The starting design was a 70-residue minibinder modelled against a biotin/lipoyl-binding protein from Terriglobia. Its two strands paired with target strands through backbone hydrogen bonds, while its second helix lay against a largely hydrophobic surface.

Target sequence: MKWHVTVSGRASEFSLERNGHECHFRFSGHPNRTASVVEVEPGIYSVLLDGRSYEAKIVPAQDGWYVDVGGCHLAVGVRDPRDAGPDAETVEAHGVQSIASPMPGKVVRVLVAEGDPVVAGQGIVVVEAMKMQNEMQAPRTGRIASLRAREGATVSAGEVLAILE

Starting binder sequence: SYDFTLDIFPAGGGYEVYIPLQAMEEAIRREAREEGLSEAEAEEAVRAFRRDLRFMLIMLALEQAISSNQ

Computed backbone of the complex, before any changes:
């Protein structure tokens, strides 16, 4: 199976073929590799790659999944058709961006205030999830249009913490 | 091959991706029906696609972790 993947605007091709516990995969510009991937508990995978062992976690969320492996946190949102799903959350495309929690957790710090100017990579909110602290950073330069995160509050997966304009 | 495109972008301390999962699954079902597969076989193709999608997401996240941990 082949996928056209863009990571931070950089186009790549990803191919994956699974045979039992073996995943044969390739990113454009890299050699083919094989990983052994076994679900050892519900939502927890043991991954063997290049003689190293990794633990991967996939946690179900209201509108998708959260993936954690090797220290990388990937929030997976499912785009819901406007006519089919009442629980879909739509991110406005006209220069407005939501900053959402990638997983269920607790807000341990809020680093900005509503109305603050921010630069790309600037910390906005720290969420503790999966026994790790995750600093949510501004994806681009802009201003905090709305700040919904509250220190000490529990947040759901995909819950909007701030809106950047 | 599939013509699905995934846009993965940095957000907070990690990455985000939005997947048009319903559209992808419907495309899988449509192809299965065009090949003459039964409804049960089409649903199995969708389940197989969902498993492959999970492994793809794990491998993508792992690749980002290895690359950024230089």
């Amino acid at each position: 199976m082949k996928w056209h993947v863009t990571v931070s605007g950089r186009a790549s091709e990803f191919s994956l073929e699974r045979n039992g516990h073996e995943c044969h995969f390739r990113f454009s510009g890299h050699p083919n590799r094989t990983a052994s991937v076994v679900e050892v508990e519900p939502g927890i995978y043991s991954v063997l790659l290049d003689g190293r062992s990794y633990e991967a976690k996939i946690v179900p969320a209201q509108d998708g999944w959260y993936v954690d492996v090797g220290g990388c946190h990937l929030a997976v949102g499912v785009r819901d058709p406007r006519d089919a799903g009442p629980d879909a959350e739509t991110v406005e495309a006209h220069g407005v961006q939501s900053i959402a929690s990638p997983m269920p957790g607790k807000v341990v710090r809020v680093l900005v205030a509503e109305g603050d100017p921010v630069v790309a990579g600037q910390g906005i909110v720290v969420v503790e999830a999966m026994k790790m602290q995750n600093e949510m950073q501004a994806p681009r330069t802009g201003r905090i249009a709305s700040l919904r995160a509250r220190e000490g509050a529990t947040v759901s997966a995909g819950e909007v913490l701030a809106i950047l304009e | 091959s599939y013509d699905f495109t995934l846009d993965i972008f940095p957000a907070g301390g990690g990455y985000e991706v939005y997947i048009p999962l319903q559209a992808m699954e419907e495309a899988i079902r449509r192809e299965a029906r065009e090949e003459g597969l039964s409804e049960a076989e089409a649903e199995e193709a969708v389940r197989a696609f969902r498993r492959d999608l999970r492994f793809m997401l794990i491998m993508l996240a792992l690749e980002q972790a290895i690359s950024s941990n230089q």

Binder strand 1 ran along target residues His4 to Ser8, and strand 2 along His73 to Arg79. On helix 2, a nonpolar stretch was flanked by Asp52 and Glu63, which formed salt bridges with target Arg18 and Arg33, respectively. All structures and effects on binding described here were computed rather than measured. Each mutant was compared with the parent sequence, meaning the best design at that point.

## Mutant 1: position 13

The p.Gly13Pro mutant's predicted affinity was maintained, and the parent sequence was kept. This loop glycine had grazed target His73 and Glu135, whereas proline grazed Met132. Proline restricts the backbone, but this peripheral position apparently tolerated it.

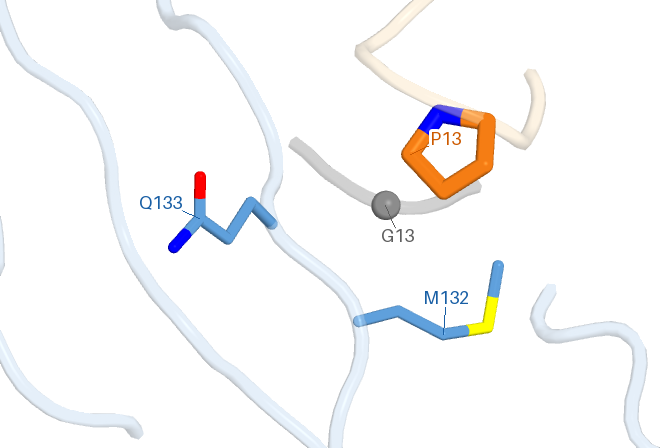
The p.Gly13Pro site near target Met132 and Gln133, with the old binder overlaid on the new pose (old residue gray, new orange, target residues blue). Dashes in these pictures mark polar contacts in a single prediction; some don't hold up in repeat predictions, and the text doesn't count them.

## Mutant 2: position 51

With p.Arg51Trp, modelled binding stayed about level, and the mutation was set aside. In helix 2, arginine had sat near the like-charged target Arg18; tryptophan instead packed against target Arg18, Cys23 and Val37. Strand 2, however, lost two backbone hydrogen bonds, which may have offset the local gain.

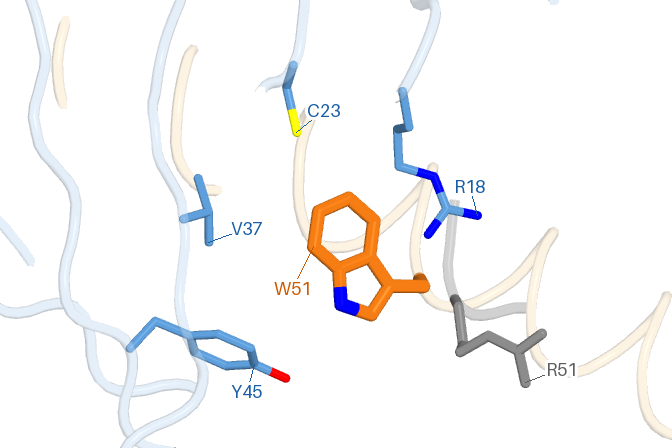
The p.Arg51Trp site with target Arg18, Cys23, Val37 and Tyr45.

## Mutant 3: position 16

For p.Glu16Arg, the predicted strength of binding grew, and this mutant became the parent sequence. Glutamate on strand 2 had only brushed target Leu74 and Ala75, whereas arginine rested against Ala75. Its longer hydrocarbon stem may have covered the neighbouring strand better, although contacts elsewhere also changed.

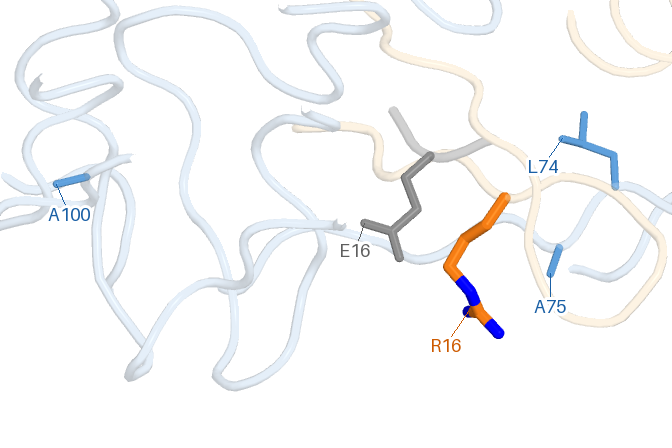
The p.Glu16Arg site with target Leu74, Ala75 and Ala100.

## Mutant 4: position 3

The p.Asp3Asn mutation was classed as affinity-neutral in the prediction and was not retained. Both side chains hydrogen-bonded from strand 1 to target His4, suggesting that this contact did not require a negative charge.

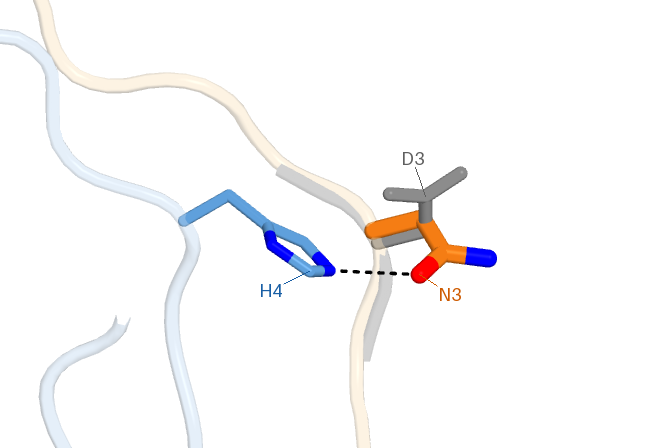
Overlay of p.Asp3Asn beside target His4.

## Mutant 5: position 19

Under p.Ile19Gly, interaction with the target was predicted to be disfavoured, so isoleucine stayed. It had packed against target Trp65, Val76 and Val78, with backbone hydrogen bonds to Gly77 and Arg79. Glycine kept only glancing contacts with target Val78 and Arg79. The side chain probably both filled a hydrophobic patch and held the end of strand 2 in place for pairing.

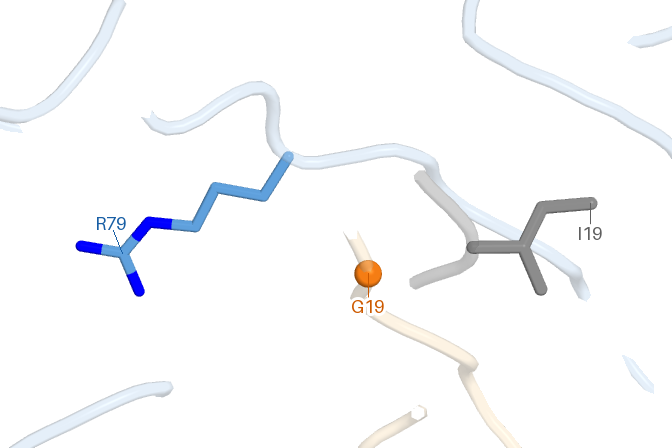
Overlay of p.Ile19Gly beside target Arg79.

## Mutant 6: positions 21 and 57

The model indicated that p.Leu21Tyr/p.Leu57Ile would probably compromise binding, and the pair was rejected. In helix 1, tyrosine kept leucine's contact with target Val78 and added Trp65. In helix 2, either residue at position 57 met target Val76. Elsewhere, losses included the contact of binder Ile19 with target Val78. Neither mutation could be blamed individually.

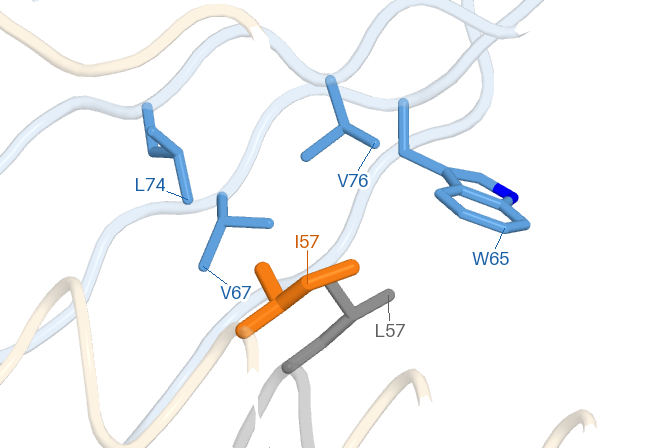
The p.Leu57Ile site with target Trp65, Val67, Leu74 and Val76.

## Mutant 7: position 7

The p.Asp7Gln mutant's computed affinity was essentially unchanged, leaving the parent sequence in place. Aspartate and glutamine on strand 1 both merely skimmed target Thr6, so exchanging one polar side chain for another added no packing there.

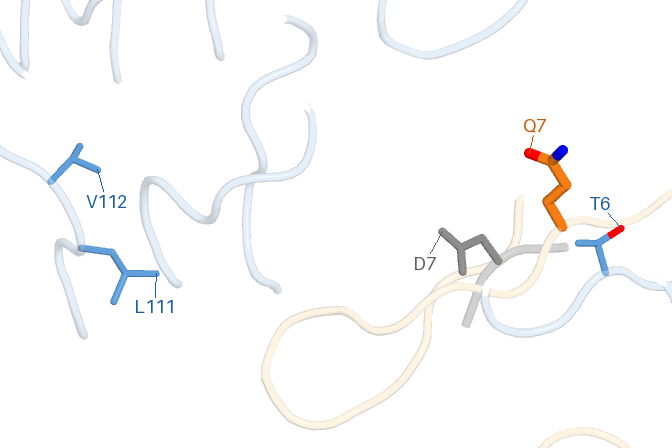
The p.Asp7Gln site with target Thr6, Leu111 and Val112.

## Mutant 8: position 65

With p.Ala65Gln, predicted binding held steady, and alanine was kept. Glutamine preserved this helix 2 position's contacts with target Gly70 and Cys72 and added a hydrogen bond to the Gly70 backbone. Such a bond may only repay the cost of removing a polar group from water.

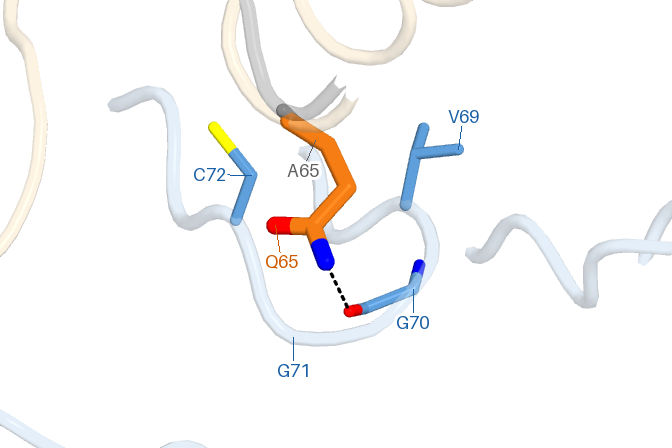
Overlay of p.Ala65Gln with target Val69, Gly70, Gly71 and Cys72.

## Mutant 9: position 17

For p.Val17Pro, the expected strength of binding shrank, and the mutant was discarded. Valine had packed against target Leu74 and Val76 and made backbone hydrogen bonds with Ala75 and Gly77. With proline, the pose shifted, leaving only faint contacts with target Arg79 and Glu92, and binder Tyr15 also lost its pairing. Proline lacks an amide hydrogen, which probably disrupted the joining of strand 2 to the target.

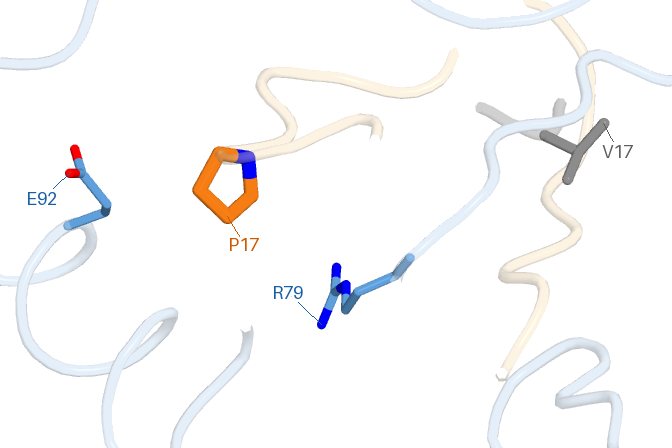
Overlay of p.Val17Pro with target Arg79 and Glu92.

## Mutant 10: position 54

The prediction classed p.Arg54Tyr as affinity-neutral, and it was not adopted. Like arginine, tyrosine reached from helix 2 to target Ile58, and it added packing and a hydrogen bond with target Trp65. The contacts did not explain why no benefit followed.

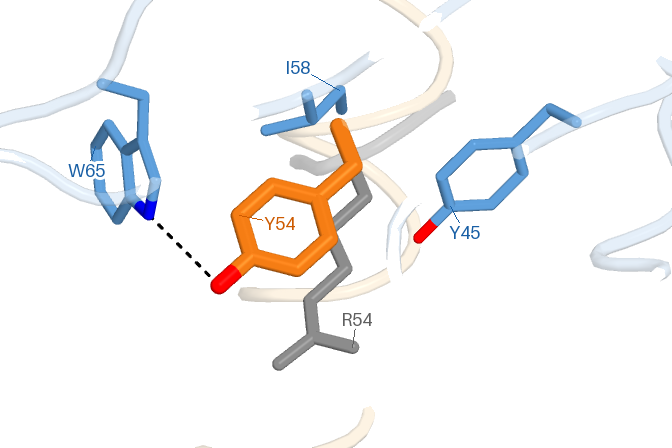
The p.Arg54Tyr site with target Tyr45, Ile58 and Trp65.

## Mutant 11: positions 7 and 60

Under p.Asp7Val/p.Leu60Ile, the modelled interaction was favoured, and both mutations joined Arg16 in the parent sequence. Valine packed against target Thr6, which aspartate had scarcely reached. In helix 2, isoleucine kept leucine's contacts with target Val5 and Phe27 but lost Phe14. Valine's β-branched shape suits strands and might explain the contrast with glutamine at position 7, but neither mutation was tested alone.

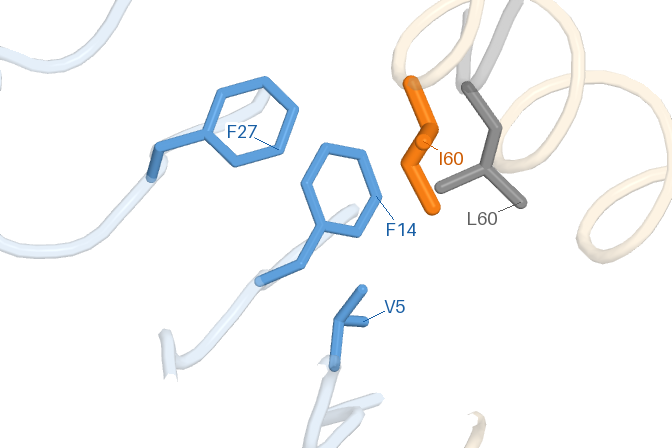
The p.Leu60Ile site with target Val5, Phe14 and Phe27.

## Mutant 12: positions 5 and 57

Making p.Thr5Ile/p.Leu57Ile was predicted to compromise binding severely, and the parent sequence stood. On strand 1, threonine's packing against target His4 gave way to marginal contacts with His4 and Thr6. Binder residue 57 moved from target Leu74 to Trp65 and Val76. The whole pose shifted, and binder Leu6 left target Trp3, suggesting that strand 1 had been displaced.

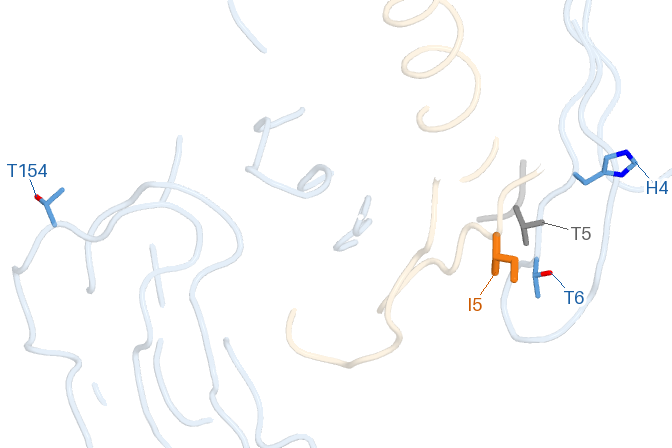
The p.Thr5Ile site in the double mutant, with target His4, Thr6 and Thr154.

## Mutant 13: position 5

The p.Thr5Ile mutant's predicted affinity decreased, so threonine remained. Packing against target His4 again dwindled, perhaps because the smaller, polar threonine suited histidine better. The penalty was milder than in the double mutant, implying that p.Leu57Ile had added to the damage in that combination.

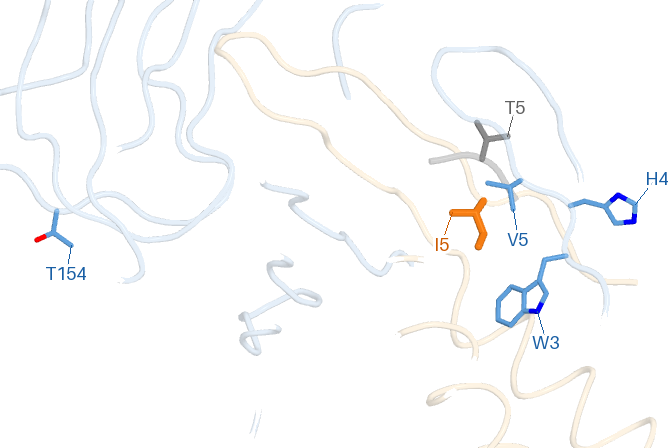
The p.Thr5Ile site with target Trp3, His4, Val5 and Thr154.

## Mutant 14: position 52

With p.Asp52Val, computed binding went down, and the mutation was dropped. Aspartate in helix 2 had packed against target Leu16 and formed a salt bridge with Arg18. Valine did neither, only brushing target Met1 and Leu16. Loss of the charge pair was a likely cause.

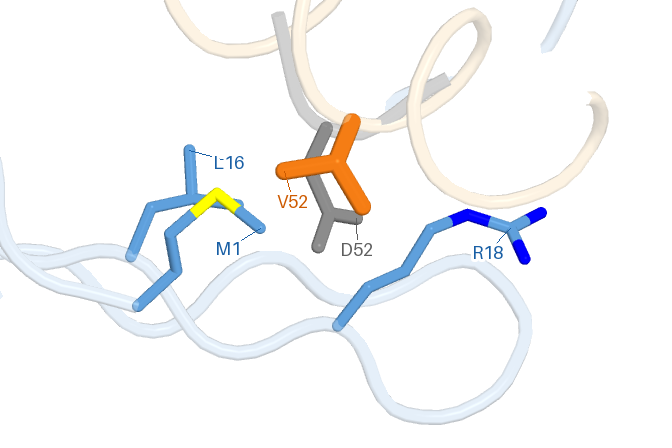
The p.Asp52Val site with target Met1, Leu16 and Arg18.

## Mutant 15: position 15

For p.Tyr15Phe, predicted binding weakened, and tyrosine was retained. Phenylalanine preserved the strand 2 backbone bonds to target His73 and Ala75 and the packing against Cys72, but lost target Val7 and Leu74. The hydroxyl had no identified hydrogen-bond partner on the target, though it may have helped position the ring.

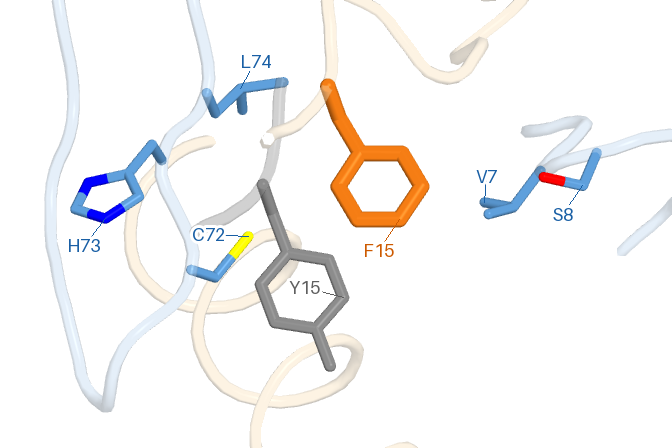
The p.Tyr15Phe site with target Val7, Ser8, Cys72, His73 and Leu74.

## Mutant 16: position 20

The p.Pro20Gln mutation was predicted to be affinity-enhancing and entered the parent sequence. Proline, in the loop after strand 2, had lightly touched target Arg79; glutamine added equally light contacts with Val91 and Glu92. These hardly explained the gain, but a freer backbone may have helped neighbouring binder Ile19, which gained packing against target Trp65.

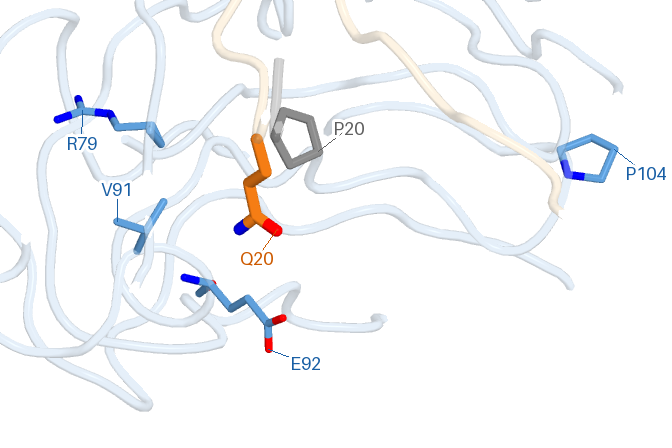
The p.Pro20Gln site with target Arg79, Val91, Glu92 and Pro104.

## The resulting design

The best design carried p.Asp7Val/p.Glu16Arg/p.Pro20Gln/p.Leu60Ile and was predicted to bind far better than the starting design. In its confidently modelled interface, binder Arg16 formed a salt bridge with target Glu165, and binder Val7 now lay against target Val96.

Final binder sequence: SYDFTLVIFPAGGGYRVYIQLQAMEEAIRREAREEGLSEAEAEEAVRAFRRDLRFMLIMIALEQAISSNQ

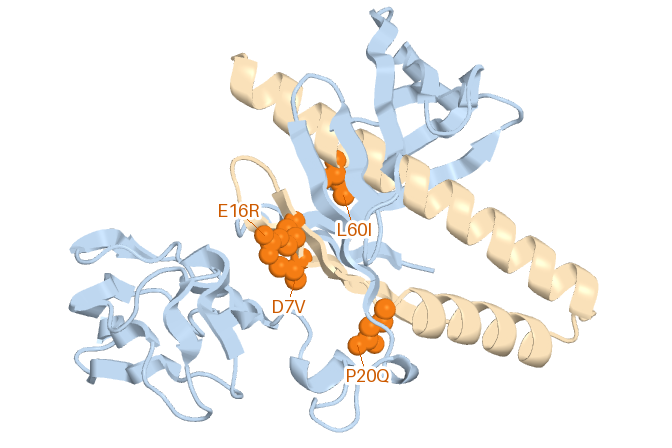
The final complex, with the target pale blue, the binder pale orange and side chains differing from the start as orange spheres.

The predictions favoured a binder that paired with both target strands, through the backbones of its residues 4, 6 and 8 and of 15, 17 and 19. Strand 2 also called for substantial packing side chains, with Tyr15, Val17 and Ile19 covering the target from Cys72 to Val78. Nearby, the preferred binder residues were threonine at 5, arginine at 16 and glutamine at 20, along with valine at 7 when combined with isoleucine at 60 in helix 2.

On that helix, hydrophobic Phe55, Met56, Met59, Ile60 and Leu62 covered a target surface rich in aromatic residues, including Trp3, Phe14, Phe25, Phe27 and Tyr54. Acidic binder residues at 52 and 63 met the target's flanking arginines, although only position 52 was probed by mutation.

The predictions argued against proline at 17, glycine at 19, phenylalanine at 15, isoleucine at 5 and valine at 52, and against both combinations containing isoleucine at 57. Extra contacts at 51, 54 and 65 brought no clear predicted gain, so preserving strand pairing and the existing fit appeared to matter more than enlarging side chains.